Our target was cofilin from Sordariomycetes, with this sequence: MSSYSGVKIAPEVIEEFTKLKLKKAYKYIILKLSDDLKEVVVETTSSSEDWEEFRNKLLEAKFKTPTGHTKSPRYAIYDLHYETPEGPRTRIIFIAWSPDDAGIKAKMTYASSKDAAKRCLNGVHVEVQANDNDDLEFKTFCDKATRSN

And we began from this 86-residue minibinder: SREEKRREKLERVYEELYRVVMSIDDDMDEEELRKAYKKFKRYEKRLVKIAEEEGIDEEELLRKIKKYGEIMEEGLREMEEKRASQ

Modelled complex:
């Protein structure tokens, strides 16, 4: 049941995703939960093809706490271009970034909201779970994103 | 309908489990997290039982719930390790 999580999806999420999917406006979109944890919102859109720029944004993501900030999960959408023996291919990848050293509350709230966020993104068929710095190395990511063929 | 009534029962138990999940806070000590985890496991067992008895196919829901349990277990292990190393 889609209502189990209770999180809402900001209209801009669908709008920006549609631009990425149909107009190739962005290479990636980073999504986060609002500060009150009730809504999925767009944090960043970018047309940059620099993987290290994208990777660093995920690694630097913060989760607000009463005393400051801790490391945080994020969701991301990445328009991956890659080579196969049959030629170049593209896939739109949903990335669930949940760093192992994020706090329990952050990991729980992003885990509970993931299905709602992913369900509203028609045309994403591949999910990649990433939990540490090695999972965000480009080769490792590509292997996970293209493994099922 | 009977199908609607079965799904409503599942949803009610899930809401209670979700309430436990959302009560987790990073300032909980080991005892507090362990109590929340025990409460979570009770609701998890009820959900699995309802899904099995009613023939409800909620594989995605049950996988999500399993992930919640893994996060709490990891947190408890980390607290235990820190306590033992002091």
């Amino acid at each position: 049941m889609s209502s189990y999580s209770g999180v809402k999806i900001a209209p801009e999420v669908i709008e920006e995703f549609t631009k990425l999917k149909l107009k190739k406006a962005y290479k990636y979109i980073i999504l986060k939960l609002s500060d009150d944890l009730k809504e999925v919102v767009v944090e960043t859109t970018s047309s940059s093809e620099d993987w290290e720029e994208f990777r660093n944004k995920l690694l630097e993501a913060k989760f607000k706490t009463p005393t400051g900030h801790t490391k945080s999960p994020r969701y991301a959408i990445y328009d991956l271009h890659y080579e196969t023996p049959e030629g170049p291919r593209t896939r739109i990848i949903f990335i669930a970034w949940s760093p192992d050293d994020a706090g329990i509350k952050a990991k729980m709230t992003y885990a509970s909201s993931k299905d709602a966020a992913k369900r509203c993104l028609n045309g994403v068929h591949v999910e990649v779970q990433a939990n540490d710095n090695d999972d965000l190395e480009f080769k490792t990511f590509c292997d996970k994103a293209t493994r099922s063929n | 309908s009977r199908e609607e009534k079965r799904r409503e029962k599942l949803e009610r138990v899930y809401e209670e489990l979700y309430r436990v999940v959302m009560s987790i806070d990073d300032d909980m000590d080991e005892e507090e997290l362990r109590k929340a985890y025990k409460k979570f496991k009770r609701y998890e067992k009820r959900l699995v039982k309802i899904a099995e008895e009613e023939g409800i196919d909620e594989e995605e829901l049950l996988r999500k719930i399993k992930k919640y349990g893994e996060i709490m277990e990891e947190g408890l292990r980390e607290m235990e390790e820190k306590r033992a190393s002091q």

The site centred on a helical stretch of cofilin that included I104, K105, K107, M108, A111 and S112. Around it lay the target's D100 and G103 in a loop, its charged D115 and R119, and Y4 near its N-terminus. The binder met this surface with helix 1, the loop after it, and helix 3.

Every structure and every effect on binding here came from computation, not experiment. Each round started from the best design so far, which I'll call the reference.

Round one brought two replacements, E58R/I71D. The binder's loop residue E58 had only grazed the target's M1 and Y4, while I71, on helix 3, had rested against K107 and M108. The predicted effect was very unfavorable for binding, and we kept the starting design. No reliable pose emerged. A carboxylate may have been costly where a hydrophobic side chain had sat, but this round could not separate the two replacements.

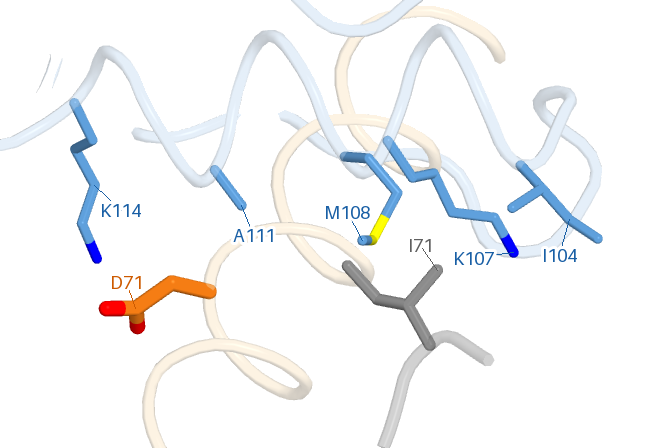
I71D laid onto the earlier pose, with the old side chain gray, the new one orange, and target residues including K107 and M108 blue. These views use one predicted model apiece and draw its polar contacts as dashes; the discussion ignores those that don't recur across predictions.

Round two was Y68F, on helix 3, where the tyrosine had lain against the target's M108, A111 and S112. It left us a stronger predicted binder, which became the reference. Phenylalanine kept the same partners, and elsewhere the binder's K64 settled against S112 while its M22 left the target's T109. The ring was apparently what mattered, and the hydroxyl may have been a burden to bury.

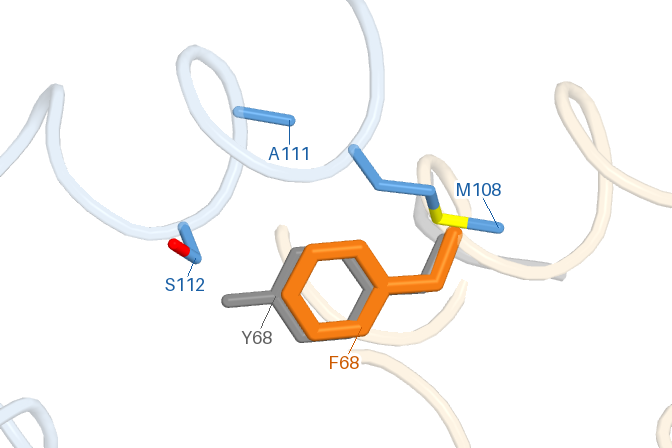
Y68F beside the target's M108, A111 and S112.

Next came I24Y, in the loop after helix 1, where isoleucine had touched the target's I104. This yielded a binder expected to grip less firmly than the reference, so it was dropped. Tyrosine still reached I104, and the binder's K64 gained a hydrogen bond to the backbone of S112. Even so, the bulkier ring probably fitted less snugly than the compact isoleucine.

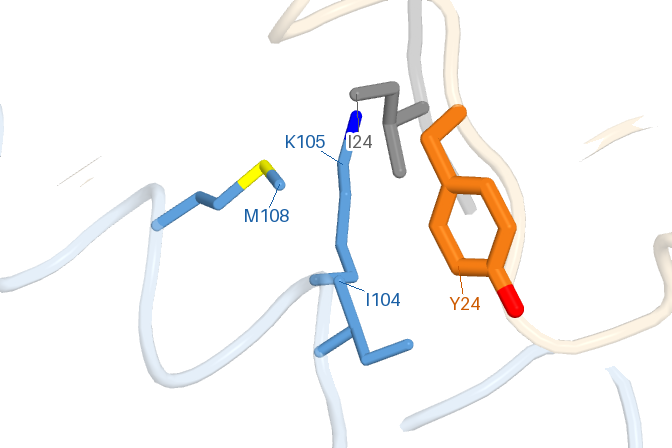
I24Y with the target's I104, K105 and M108.

In round four we examined I71M, replacing the helix 3 isoleucine that lay against the target's K107 and M108. Computed binding was greatly diminished, and the reference stood. The variant could not be placed with confidence. Since methionine is also hydrophobic, the position may have depended on the branched, less flexible shape of isoleucine.

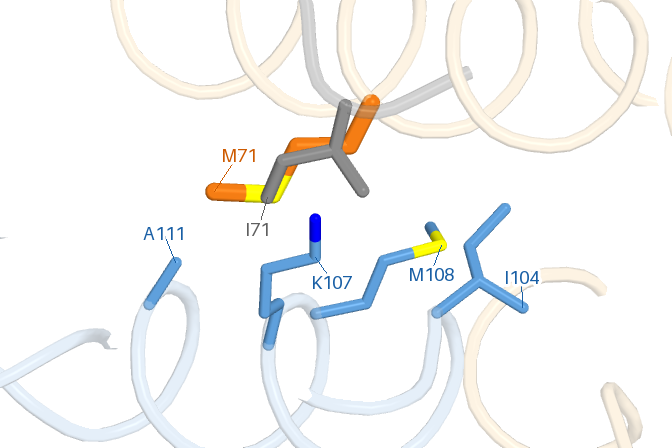
I71M with the target's I104, K107, M108 and A111.

Round five was D25I/L33M. The loop residue D25 had made no consistent contact with cofilin, and L33, on helix 2, had just brushed the target's I104. In silico, the pair lowered affinity sharply, and neither was kept. There was no trustworthy pose to inspect. The old contacts hardly explained such a loss, though either replacement might have disturbed the shape of the binding loop.

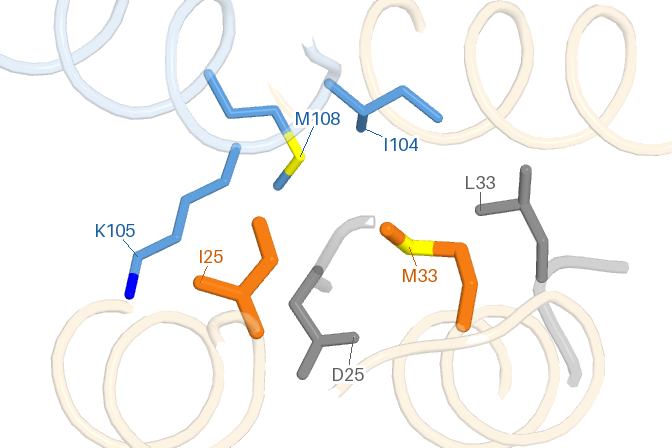
D25I/L33M with the target's I104, K105 and M108.

Then came E78Q, on helix 3, where the glutamate had been at the edge of contact with the target's D100. The modelled effect was favorable for binding, and E78Q joined Y68F in the reference. Glutamine formed a hydrogen bond to the backbone of D100. The binder's E74 lost both its close approach to D100 and its salt bridge with K107. Less negative charge beside a target aspartate was a plausible reason for the gain.

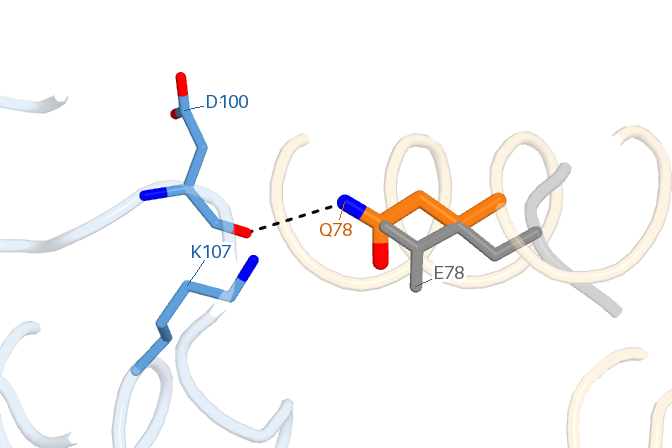
E78Q with the target's D100 and K107.

Round seven reversed a charge on helix 1 with E11K, where the glutamate had leaned on the target's Y4. It left the predicted binding about as strong as before, and the reference was unchanged. Lysine found no lasting partner, and the binder's Q78 lost its hydrogen bond to D100. That suggested neither of these contacts was essential.

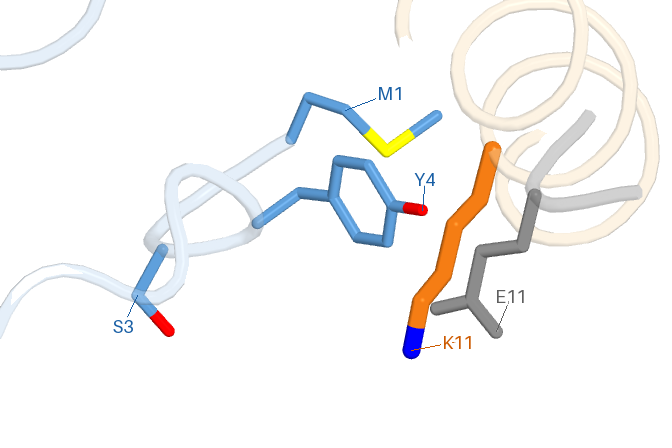
E11K with the target's M1, S3 and Y4.

Round eight combined E60L/I71T, both on helix 3. E60 had formed a salt bridge with the target's R119 while sitting against the like-charged D115, and I71 had touched I104, K107 and M108. The resulting binder was predicted to grip far less firmly than the reference, and was set aside. It gave no dependable pose. Threonine is branched like isoleucine but smaller and polar, which may have spoiled the packing, although losing the salt bridge could also have mattered.

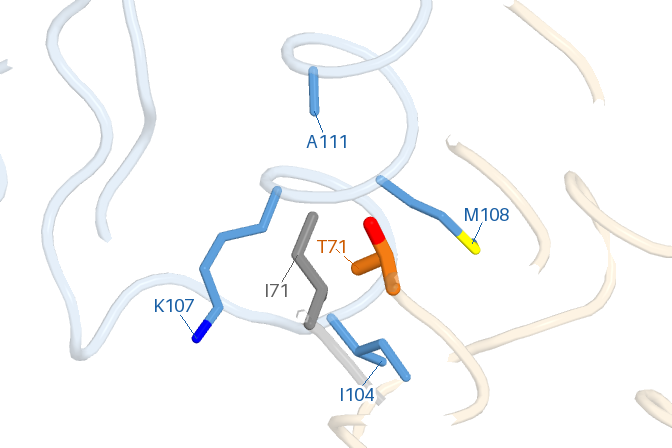
I71T with the target's I104, K107, M108 and A111.

In round nine we looked at two loop replacements, D26V/E58F. D26 had sat against the target's G103 and hydrogen-bonded to the backbone of I104, while E58 had no regular partner. Modelled binding was severely diminished, so the reference stayed. No convincing pose was found. Valine's side chain cannot accept a hydrogen bond, which offered a likely explanation, but E58F could not be ruled out.

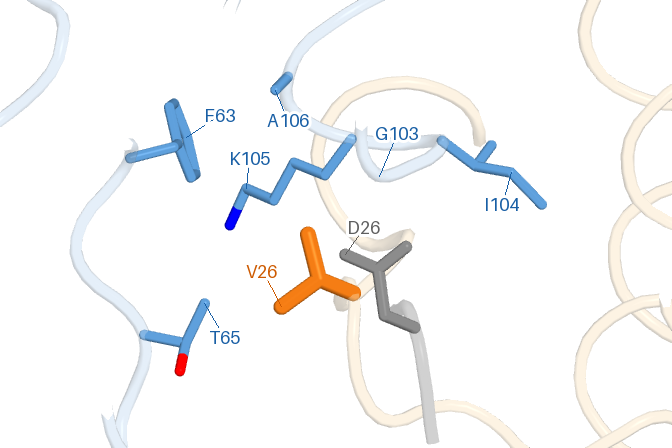
D26V with target residues including G103, I104 and K105.

Round ten was R63K, at a helix 3 position with no sustained contact with cofilin. In silico, affinity was essentially unaltered, and we kept the arginine. Lysine did not engage the target either, though the binder's E60 no longer sat close to the charge of the target's D115. Trading one positive side chain for another presumably changed little that cofilin could sense.

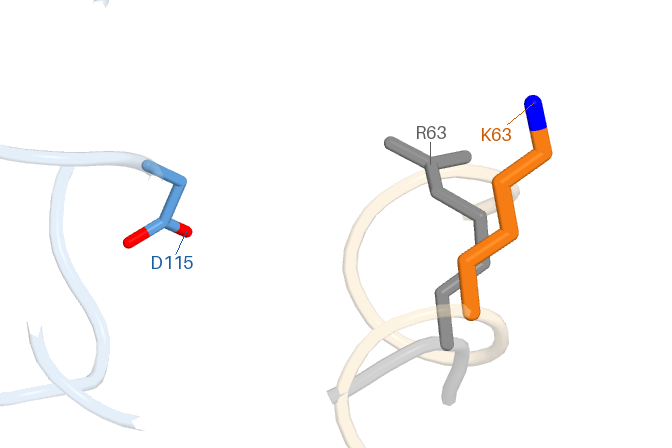
R63K with the target's D115.

With E11Y we returned to the helix 1 glutamate that rested on the target's Y4. The computed effect was roughly neutral for binding, and the replacement was not carried forward. The new tyrosine lay against Y4, and the binder's Y18 now did too. With glutamate, lysine and tyrosine faring alike, position 11 seemed to contribute little.

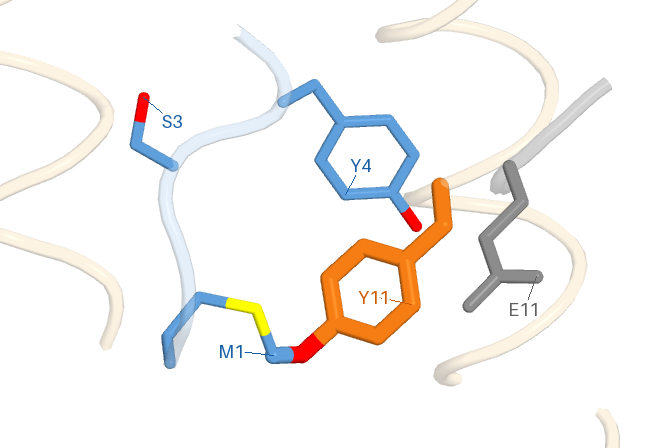
E11Y with the target's M1, S3 and Y4.

Round twelve was M72W, on helix 3, where the methionine had met the target's M108. It left us a much weaker predicted binder, and the reference held. Tryptophan still touched M108, but the pose shifted. The binder's L10 reached Y4, and its Y18 reached the target's K38 and the backbone of D36. Meanwhile the binder's V21, I24 and D26 came away from M108, I104 and G103, respectively. The large indole probably could not fit without levering the loop off its site.

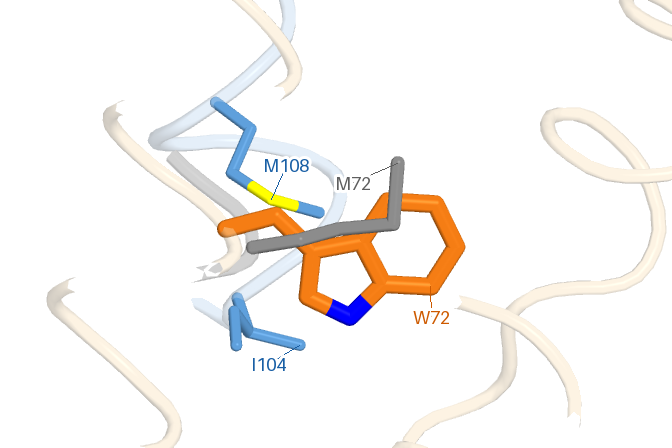
M72W with the target's I104 and M108, the old binder laid onto the new pose.

Next was Y18Q, on helix 1, where the tyrosine had only skimmed the target's S5 and S112. This yielded a binder modelled to hold cofilin less firmly than the reference, and it was discarded. Glutamine made only glancing contact with Y4 and S112. Such faint contacts did not explain the loss, though the ring may have helped support its neighbours.

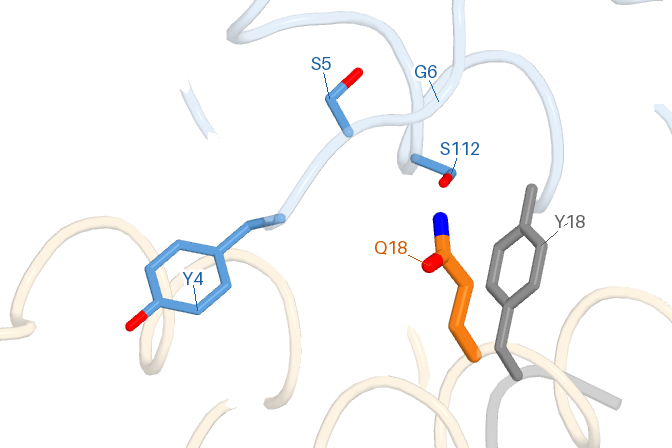
Y18Q with the target's Y4, S5, G6 and S112.

In round fourteen we examined Y14Q, a turn earlier on that helix, where the tyrosine had pressed against the target's Y4. Predicted binding was diminished, so the tyrosine stayed. Glutamine scarcely reached Y4. The binder's Y18 picked up contact with that ring, while the backbone of its M22 lost a hydrogen bond to the target's K105. A flexible amide was probably a poor substitute for a broad aromatic surface.

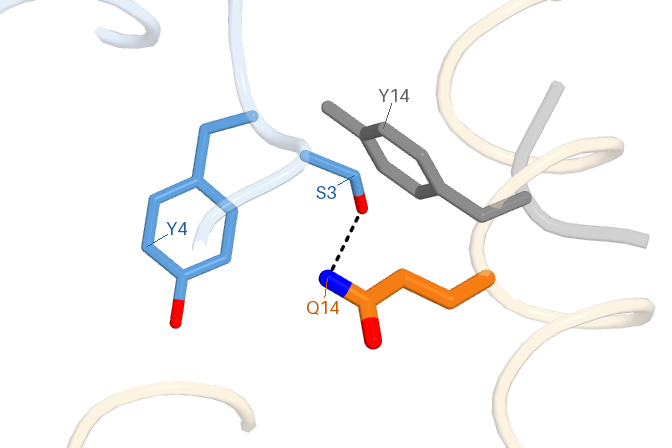
Y14Q with the target's S3 and Y4.

Round fifteen was V21A/D29T. V21, on helix 1, had touched the target's M108, and the loop residue D29 had no persistent contact. In silico, the pair raised affinity, and both entered the reference. Alanine only brushed M108, and threonine stayed clear of the target. The binder's M22 gave up its backbone hydrogen bond to K105 and settled onto M108 and S112, while its K64 hydrogen-bonded to the backbone of S112. A smaller side chain at 21 may have allowed closer seating, but neither replacement was tested alone.

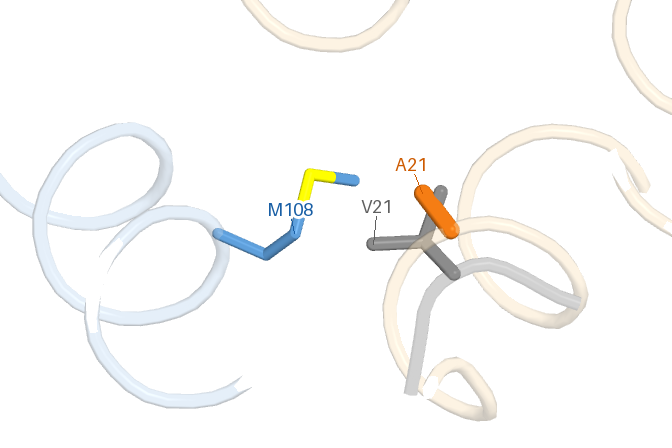
V21A beside the target's M108.

Round sixteen was I24W, at the loop isoleucine that lay against the target's I104. The predicted effect was strongly unfavorable for binding, and the reference remained. Tryptophan kept contact with I104, but the binder's L33 lost it, and its M22 left S112 and regained the backbone hydrogen bond to K105. As with tyrosine, an aromatic ring seemed too bulky here, and the larger one may have crowded out neighbouring contacts.

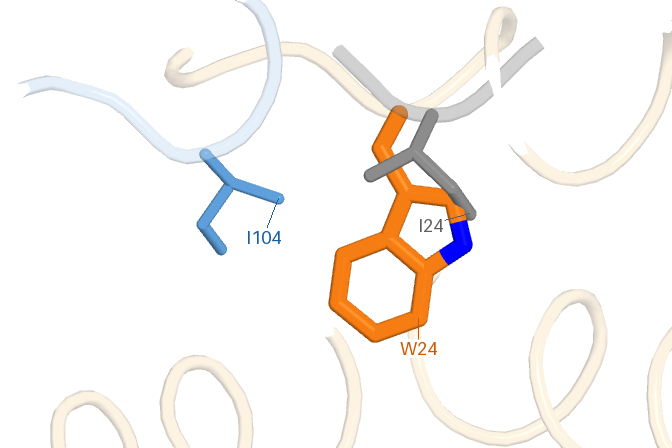
I24W beside the target's I104.

The best design, then, was the one from round fifteen, carrying V21A/D29T/Y68F/E78Q. It was predicted to bind far better than the starting design, with a confidently modelled interface.

Here is its sequence: SREEKRREKLERVYEELYRVAMSIDDDMTEEELRKAYKKFKRYEKRLVKIAEEEGIDEEELLRKIKKFGEIMEEGLRQMEEKRASQ

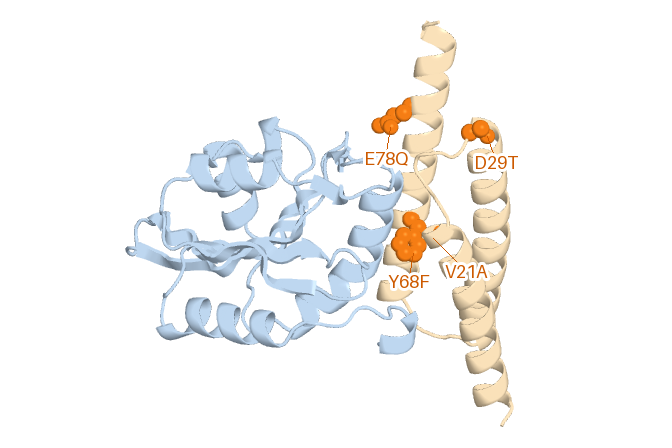
The final complex, with cofilin pale blue, the binder pale orange, and the side chains changed by V21A/D29T/Y68F/E78Q as orange spheres.

So what did this cofilin want from a binder? The predictions favored a closely fitted hydrophobic surface over the target's I104 and M108. On the binder, that meant phenylalanine rather than tyrosine at 68, isoleucine at 24 and 71, and methionine at 72, with M22 and L33 completing the patch. A small alanine at 21 was favored, at least together with threonine at 29.

Around that core, they favored keeping the binder's aromatic Y14 against the target's Y4, and its Y18, which hydrogen-bonded to S112 in the final model. Neutral glutamine at 78 did better than glutamate near the target's D100. The binder's D26 and K64 supplied hydrogen bonds to the target backbone, and its E60 a salt bridge to R119, though their separate contributions were never isolated. Positions 11 and 63 tolerated what was tried.

What the predictions argued against was bulky aromatics at 24 or 72, glutamine in place of the rings at 14 or 18, and moving away from isoleucine at 71, where every variant tried, alone or paired, fared far worse.